Designing a minibinder against an S24 family peptidase

The target is an S24 family peptidase from Fructilactobacillus sanfranciscensis, possibly a single domain of it. The binding site is made mostly of strands, including one at the end of the chain.

Target sequence: MNKQKQLIDKLVVKNGNYFVLSCIDNSMEPTIANGSQVVVHEQPDAENGQIAVVLFEDENTATLKRIKKTKTGVILTSDNSEYEPIILNKDKRGHILGIVKMEMKRF

Starting binder, 90 residues: MNHFRAVLISLDGKEEYFEFSSEDDFTLDEDLLAVIIQAIKEFEEDDEDPYYFYFRFDEKNSKSGKAKDENGNEFEYEFKDNILVIKQIK

Predicted structure:
């Protein structure tokens, strides 16, 4: 049984079509560090190769995933190779809430 | 990959430093700058209460200007050479 970490994002701020989430897992490392914040542009679609916030319908949970569009559908990938891709289909449905525009870290 | 840094300078002179990175080019528009400033000024609170802050920006050029929040705090900001300096002035 594959164990997928759930990203439990906490909304930090929202203004206009932007919102900020705290990232609480390592699935997008090294691109997005665990514990950093991401600025998201709210939109219903993402382009191939963008990092999106995806809300899974059956779990009411959101996570950060890189979007891979194929002829037959959408595959969600993690930049951390320890995580397996997720295929969106009728048995695993998700909505794009927005795309990650930038990572923010205090240093 | 694009990188820039920000510093928030409080009234008492305290500085907080932040680093931002982005895979794509972006333009600092008023809404993006507002959400960045708000995120920098965030504070720990009871969970699950999202906050909305309104900043009113001087006008036409998103790279520098003044802003006010809903509590009357006033800031000057300038984004130049990949550094965003935000200084509270009131």
């Amino acid at each position: 049984m594959n164990k997928q970490k759930q990203l439990i994002d906490k909304l930090v701020v929202k203004n206009g079509n932007y919102f900020v989430l705290s990232c609480i897992d390592n699935s997008m490392e090294p691109t997005i560090a665990n514990g950093s914040q991401v600025v998201v542009h709210e939109q219903p679609d993402a382009e191939n190769g963008q990092i999106a916030v995806v809300l899974f319908e059956d779990e009411n949970t959101a996570t950060l995933k890189r979007i891979k569009k194929t002829k037959t559908g959408v595959i969600l990938t993690s930049d951390n190779s320890e995580y397996e891709p997720i295929i969106l289909n009728k048995d695993k449905r998700g909505h794009i809430l927005g795309i990650v525009k930038m990572e923010m870290k205090r240093f | 990959m694009n990188h820039f840094r920000a510093v928030l300078i409080s009234l008492d002179g305290k500085e907080e430093y932040f680093e931002f990175s982005s895979e794509d080019d972006f333009t600092l528009d008023e809404d993006l700058l507002a959400v960045i400033i708000q995120a920098i000024k965030e504070f720990e609170e009871d969970d699950e209460d999202p906050y909305y802050f309104y900043f009113r920006f001087d006008e036409k050029n998103s790279k520098s200007g003044k802003a006010k929040d809903e509590n009357g705090n006033e800031f000057e900001y300038e984004f130049k050479d990949n550094i965003l300096v935000i200084k509270q002035i009131k």

The binder's second strand pairs with the backbone of target E103, K105 and F107, while its first helix lies against target V13, Y18 and V20. All structures and binding changes here are computed, with no measurement to confirm them. Each design adds mutations to the best one so far, called the reference, and is compared with it.

Q: How do E16H and F18W affect the binder's recognition of the target?

A: Predicted recognition improves. Both sit in the second strand. Binder W18 keeps the phenylalanine's contacts with target M104 and R106 and also reaches K105. H16 gives up a salt bridge to target R106, but binder E44 forms one instead, and binder F43 gains a backbone hydrogen bond to that arginine. The broader ring plausibly helps, though neither mutation is tested alone. This design becomes the reference.

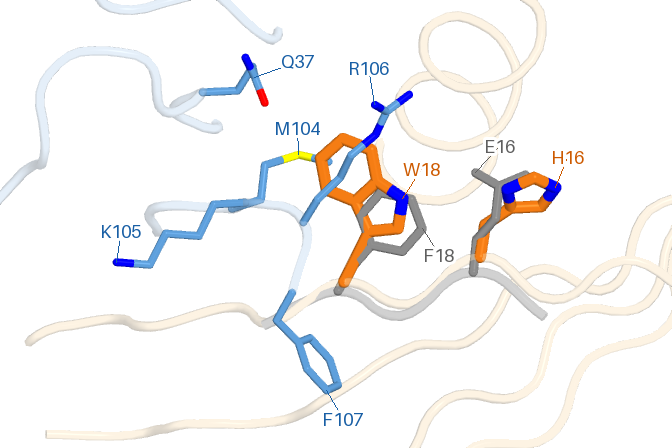
F18W and E16H near target M104, K105 and R106, with old side chains gray, new ones orange and target residues blue. Only one of the repeated predictions is pictured each time, with dashes for its possible hydrogen bonds; a bond that most other predictions lack is treated as absent in the text.

Q: Would swapping the reference for the E23G, F53N variant improve our binder?

A: No, it is a large predicted setback. In the reference, binder loop residue E23 forms a salt bridge with target R66, and binder F53 grazes target K14 and N15. Glycine cannot make that bridge and may loosen the loop, but the variant cannot be placed reliably on the target, so its contacts are unknown.

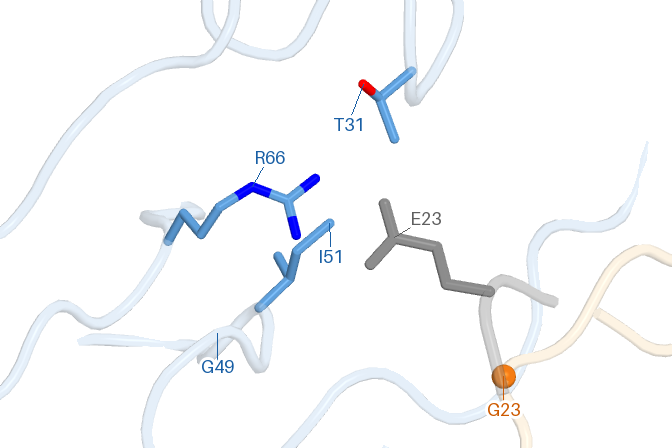
E23G with target T31, G49, I51 and R66.

Q: Do W18M and F43Q make this a better binder?

A: No, it is predicted to be much worse. Binder M18 still touches target M104 and K105 but misses R106. In the helix, Q43 rests against target R106, losing the backbone hydrogen bond to it and the contact with target Q37. The backbone bond between binder Y17 and target F107 also goes, suggesting that the paired strands fray.

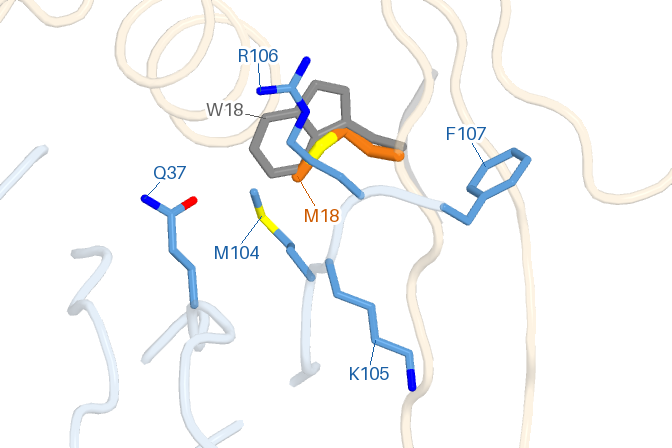
W18M with target M104, K105, R106 and F107.

Q: What do E19D and S21G do to recognition?

A: Recognition is expected to suffer. Both strand positions keep their backbone bonds, to target K105 and E103 respectively, but the shorter D19 no longer packs against K105. Aspartate and glycine are also poor strand formers, which may destabilise the pairing.

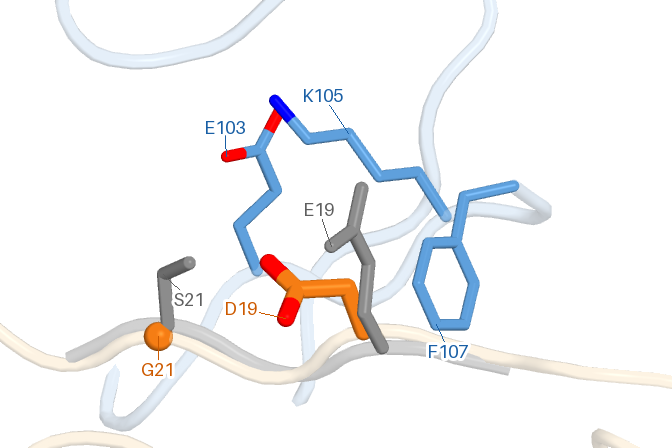
E19D and S21G with target E103, K105 and F107.

Q: Would the L32Y, E42F, F43K variant improve on the reference?

A: No, it is a computed setback. Along the binder helix, Y32 adds contacts with target V39 and K101, and F42 adds target V12. K43 touches target V12 and Q37 but loses the backbone bond to R106, perhaps because the two positive charges repel. Touching more of the target need not mean fitting it better.

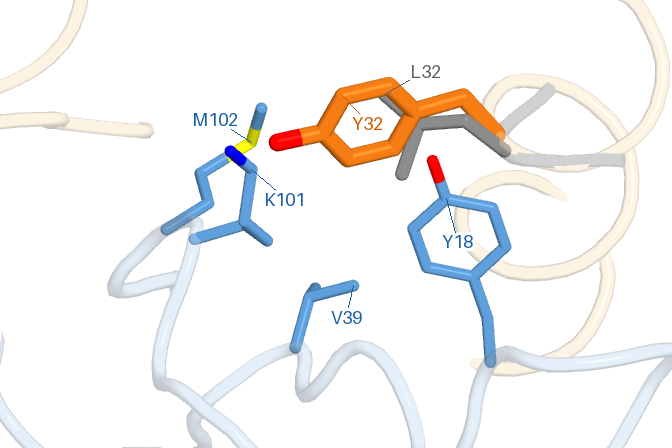
L32Y with target Y18, V39, K101 and M102.

Q: Is the binder better with S22Q, F26M and Y51E?

A: No, the prediction is far worse. Binder Q22 still touches target M102, but loop residue 26 shifts from M102 to target K101. E51 loses the tyrosine's light contact with target V12, V13 and K14, and binder E19 stops packing against target K105. Removing two aromatic rings may leave nonpolar surface poorly covered.

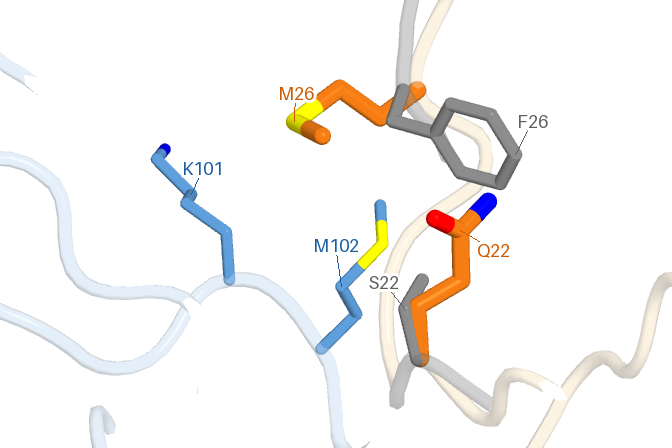
S22Q and F26M with target K101 and M102.

Q: Could you explain the effect of E42F and D49K on recognition?

A: Modelled recognition improves, though the contacts do not show why. Binder F42 lies against target V13 as the glutamate does, and loop position 49 has no lasting contact either way. A nonpolar ring may suit valine better, and replacing two acids may ease repulsion within this acidic binder. Both mutations join the reference.

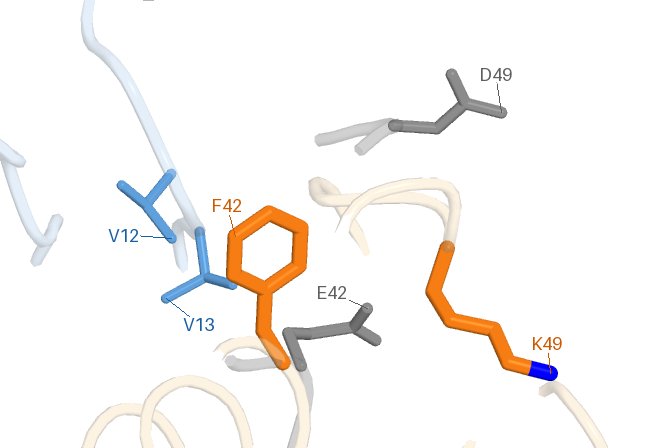
E42F and D49K with target V12 and V13.

Q: Would adopting Y17L, E23D and F43H be an improvement?

A: No, a setback is predicted. Binder L17 keeps its backbone bond and packing with target F107. H43 gains a hydrogen bond to target Q37 but leaves target V20. D23 loses the salt bridge to target R66 and only brushes K101, suggesting that this position needs reach as well as negative charge.

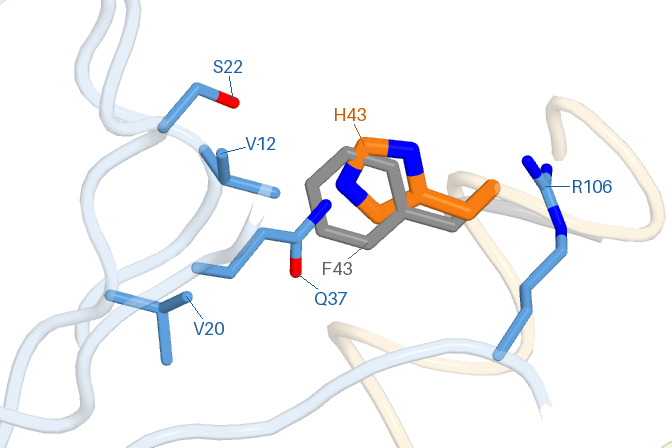
F43H with target V20, Q37 and R106.

Q: Do W18F and E30K make a better binder?

A: No, a worse one by prediction. Restoring phenylalanine at binder position 18 drops the contact with target K105, and the bridge from binder E44 to target R106 disappears. Helix position 30 makes no stable target contact before or after, so the smaller ring is the likelier cause.

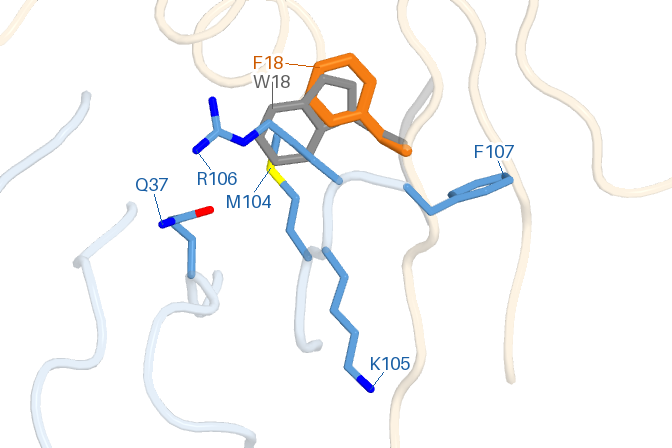
W18F with target M104, K105 and R106.

Q: How does recognition respond when W18F comes with K60D instead?

A: Predicted recognition suffers again. Binder loop position 60 does not engage the target in either form, and the same contact with target K105 and bridge to R106 are lost. Seeing this with two different companion mutations strengthens the case for tryptophan.

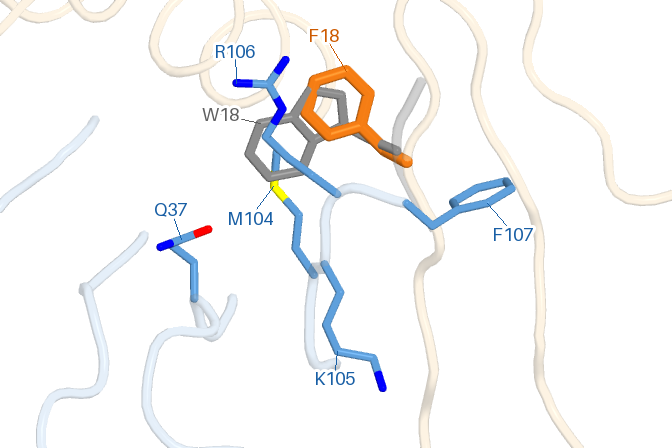
W18F among target Q37, M104, K105, R106 and F107.

Q: Would trading the reference for L32K, I40P and F53H help?

A: No, it is a major computed setback. Binder K32 keeps target Y18 but loses M102, and P40 loses a faint contact with target M104. H53 gains a backbone bond to target K14. That gain is plausibly outweighed by a charge on a nonpolar patch and a proline that disrupts the helix.

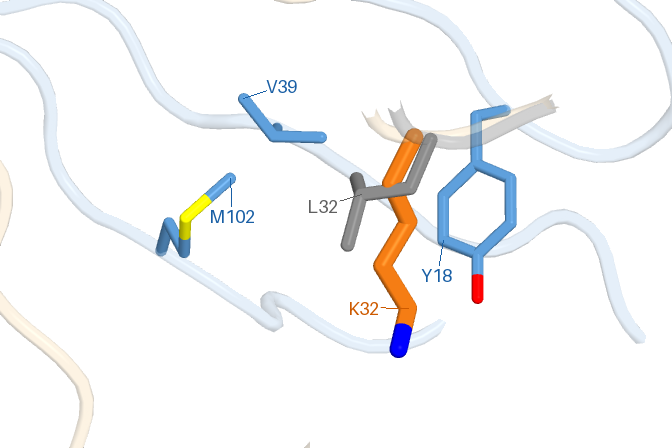
L32K with target Y18, V39 and M102.

Q: Do E19D and F20Y improve the binder?

A: No, it is predicted to be far worse. In the reference, binder E19 pairs with target K105 and binder F20 sits against target M102 and M104. The variant has no dependable modelled placement, so any explanation is tentative: the added hydroxyl may fit poorly by the methionines, while aspartate may weaken the strand.

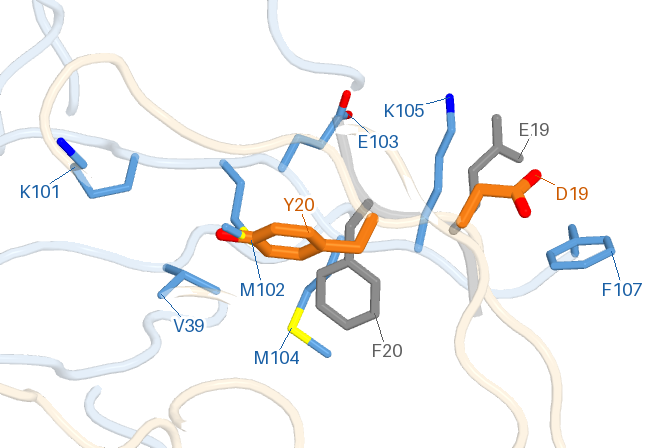
E19D and F20Y, laid onto the reference's pose, with target M102, M104, K105 and F107.

Q: What is the effect of W18Q and E44Y on recognition?

A: Computed recognition suffers badly. Binder Q18 touches only target M104, and Y44 cannot form the salt bridge to target R106. The backbone bonds from binder Y17 to target F107 and binder F43 to target R106 also vanish. Together, the mutations appear to release the end of the target strand.

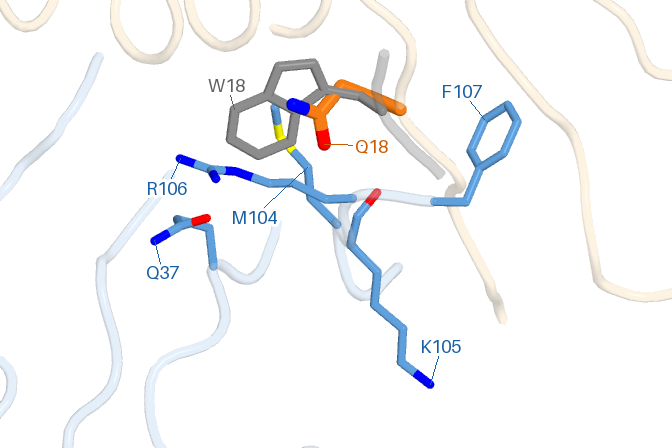
W18Q with target M104, K105, R106 and F107.

Q: Would switching to the R5F, E19K, F43E variant improve matters?

A: Yes, an improvement is predicted. In the binder's first strand, F5 takes over the arginine's contact with target F107. K19 leaves F107 but keeps its backbone bond to target K105. E43 leaves target V20 while holding Q37 and the backbone bond to R106. No new contact explains the gain, although ring-to-ring packing at F107 or an acid near R106 might contribute. All three join the reference.

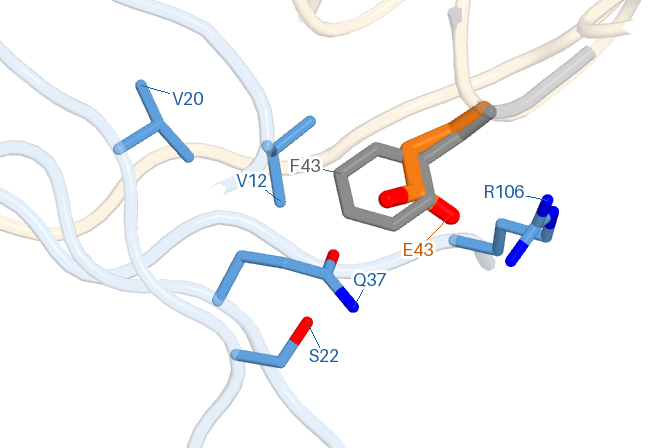
F43E with target V20, Q37 and R106.

Q: Do W18I, D31A and E44Y give a better binder?

A: No, a much worse one is expected. Binder I18 reaches only target M104, while A31 still touches target Y18. Y44 lies against target R106, but the salt bridge is gone. A weaker hold on that arginine again seems the likely cost.

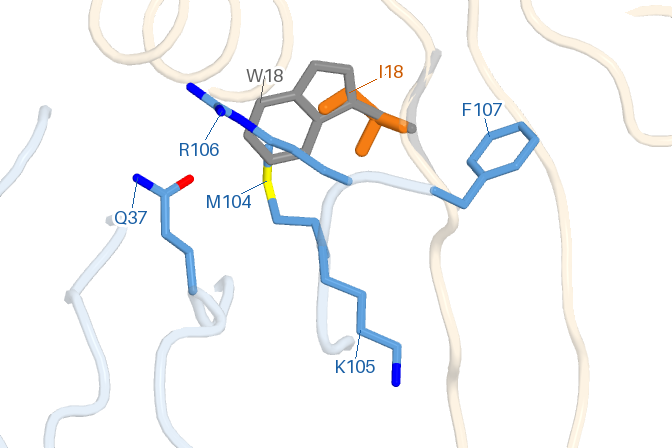
W18I with target M104, K105 and R106.

Q: How do L28N and E43Y affect recognition?

A: Predicted recognition falls sharply, which the contacts do not explain. Binder Y43 keeps the glutamate's contacts and adds a hydrogen bond to target S22, and binder D24 gains a salt bridge to target K101. Loop position 28 has no persistent target contact, so its leucine may support the binder's own fold. Losing the charge at 43 may also matter.

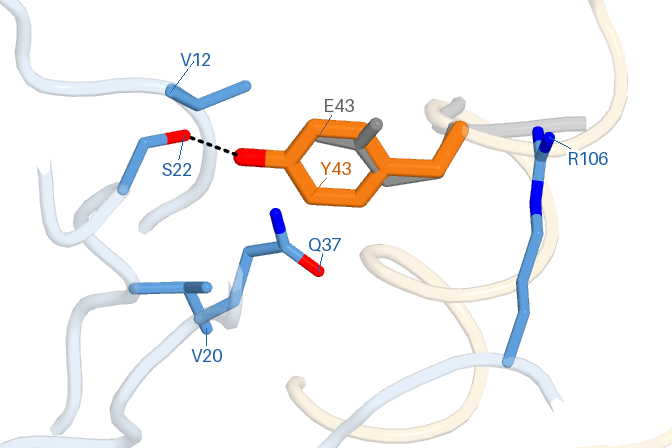
E43Y with target S22, Q37 and R106.

The best design overall carries R5F, E16H, F18W, E19K, E42F, F43E and D49K. It is predicted to be far better than the start, with a confidently modelled interface.

Final binder: MNHFFAVLISLDGKEHYWKFSSEDDFTLDEDLLAVIIQAIKFEEEDDEKPYYFYFRFDEKNSKSGKAKDENGNEFEYEFKDNILVIKQIK

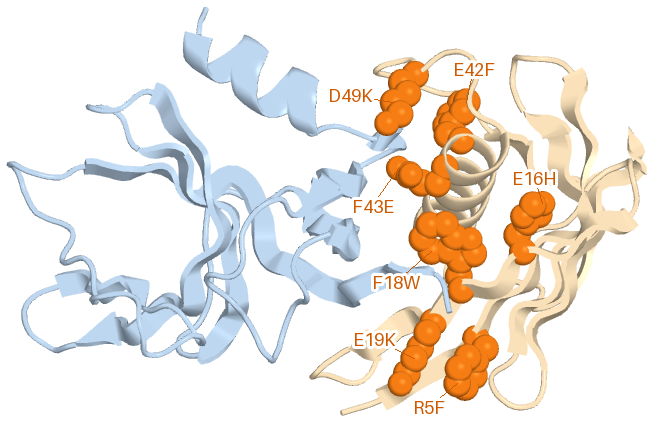
The whole final complex, with the target pale blue, the binder pale orange and side chains that differ from the start as orange spheres.

The predictions favor a binder strand whose positions 17, 19 and 21 pair with the backbone of target F107, K105 and E103. Tryptophan is preferred at binder position 18, spanning target M104 to R106, with binder E44 bridging to R106 and binder E23 to target R66. Nonpolar binder residues F4, F20, F26 and L32 cover target M102, while V35 and A39 seat the helix on target V20. The best design also puts phenylalanines against target F107 and V13 and a glutamate at binder position 43, though each arrives alongside other mutations.

With the same caution about combined mutations, the predictions disfavor smaller side chains at binder position 18, shortening or removing the acid at 23, and tyrosine in place of the acid at 44. They also argue against aspartate or glycine in the pairing strand, proline in the helix, and polar or charged groups at binder positions 20 and 32, which face target M102.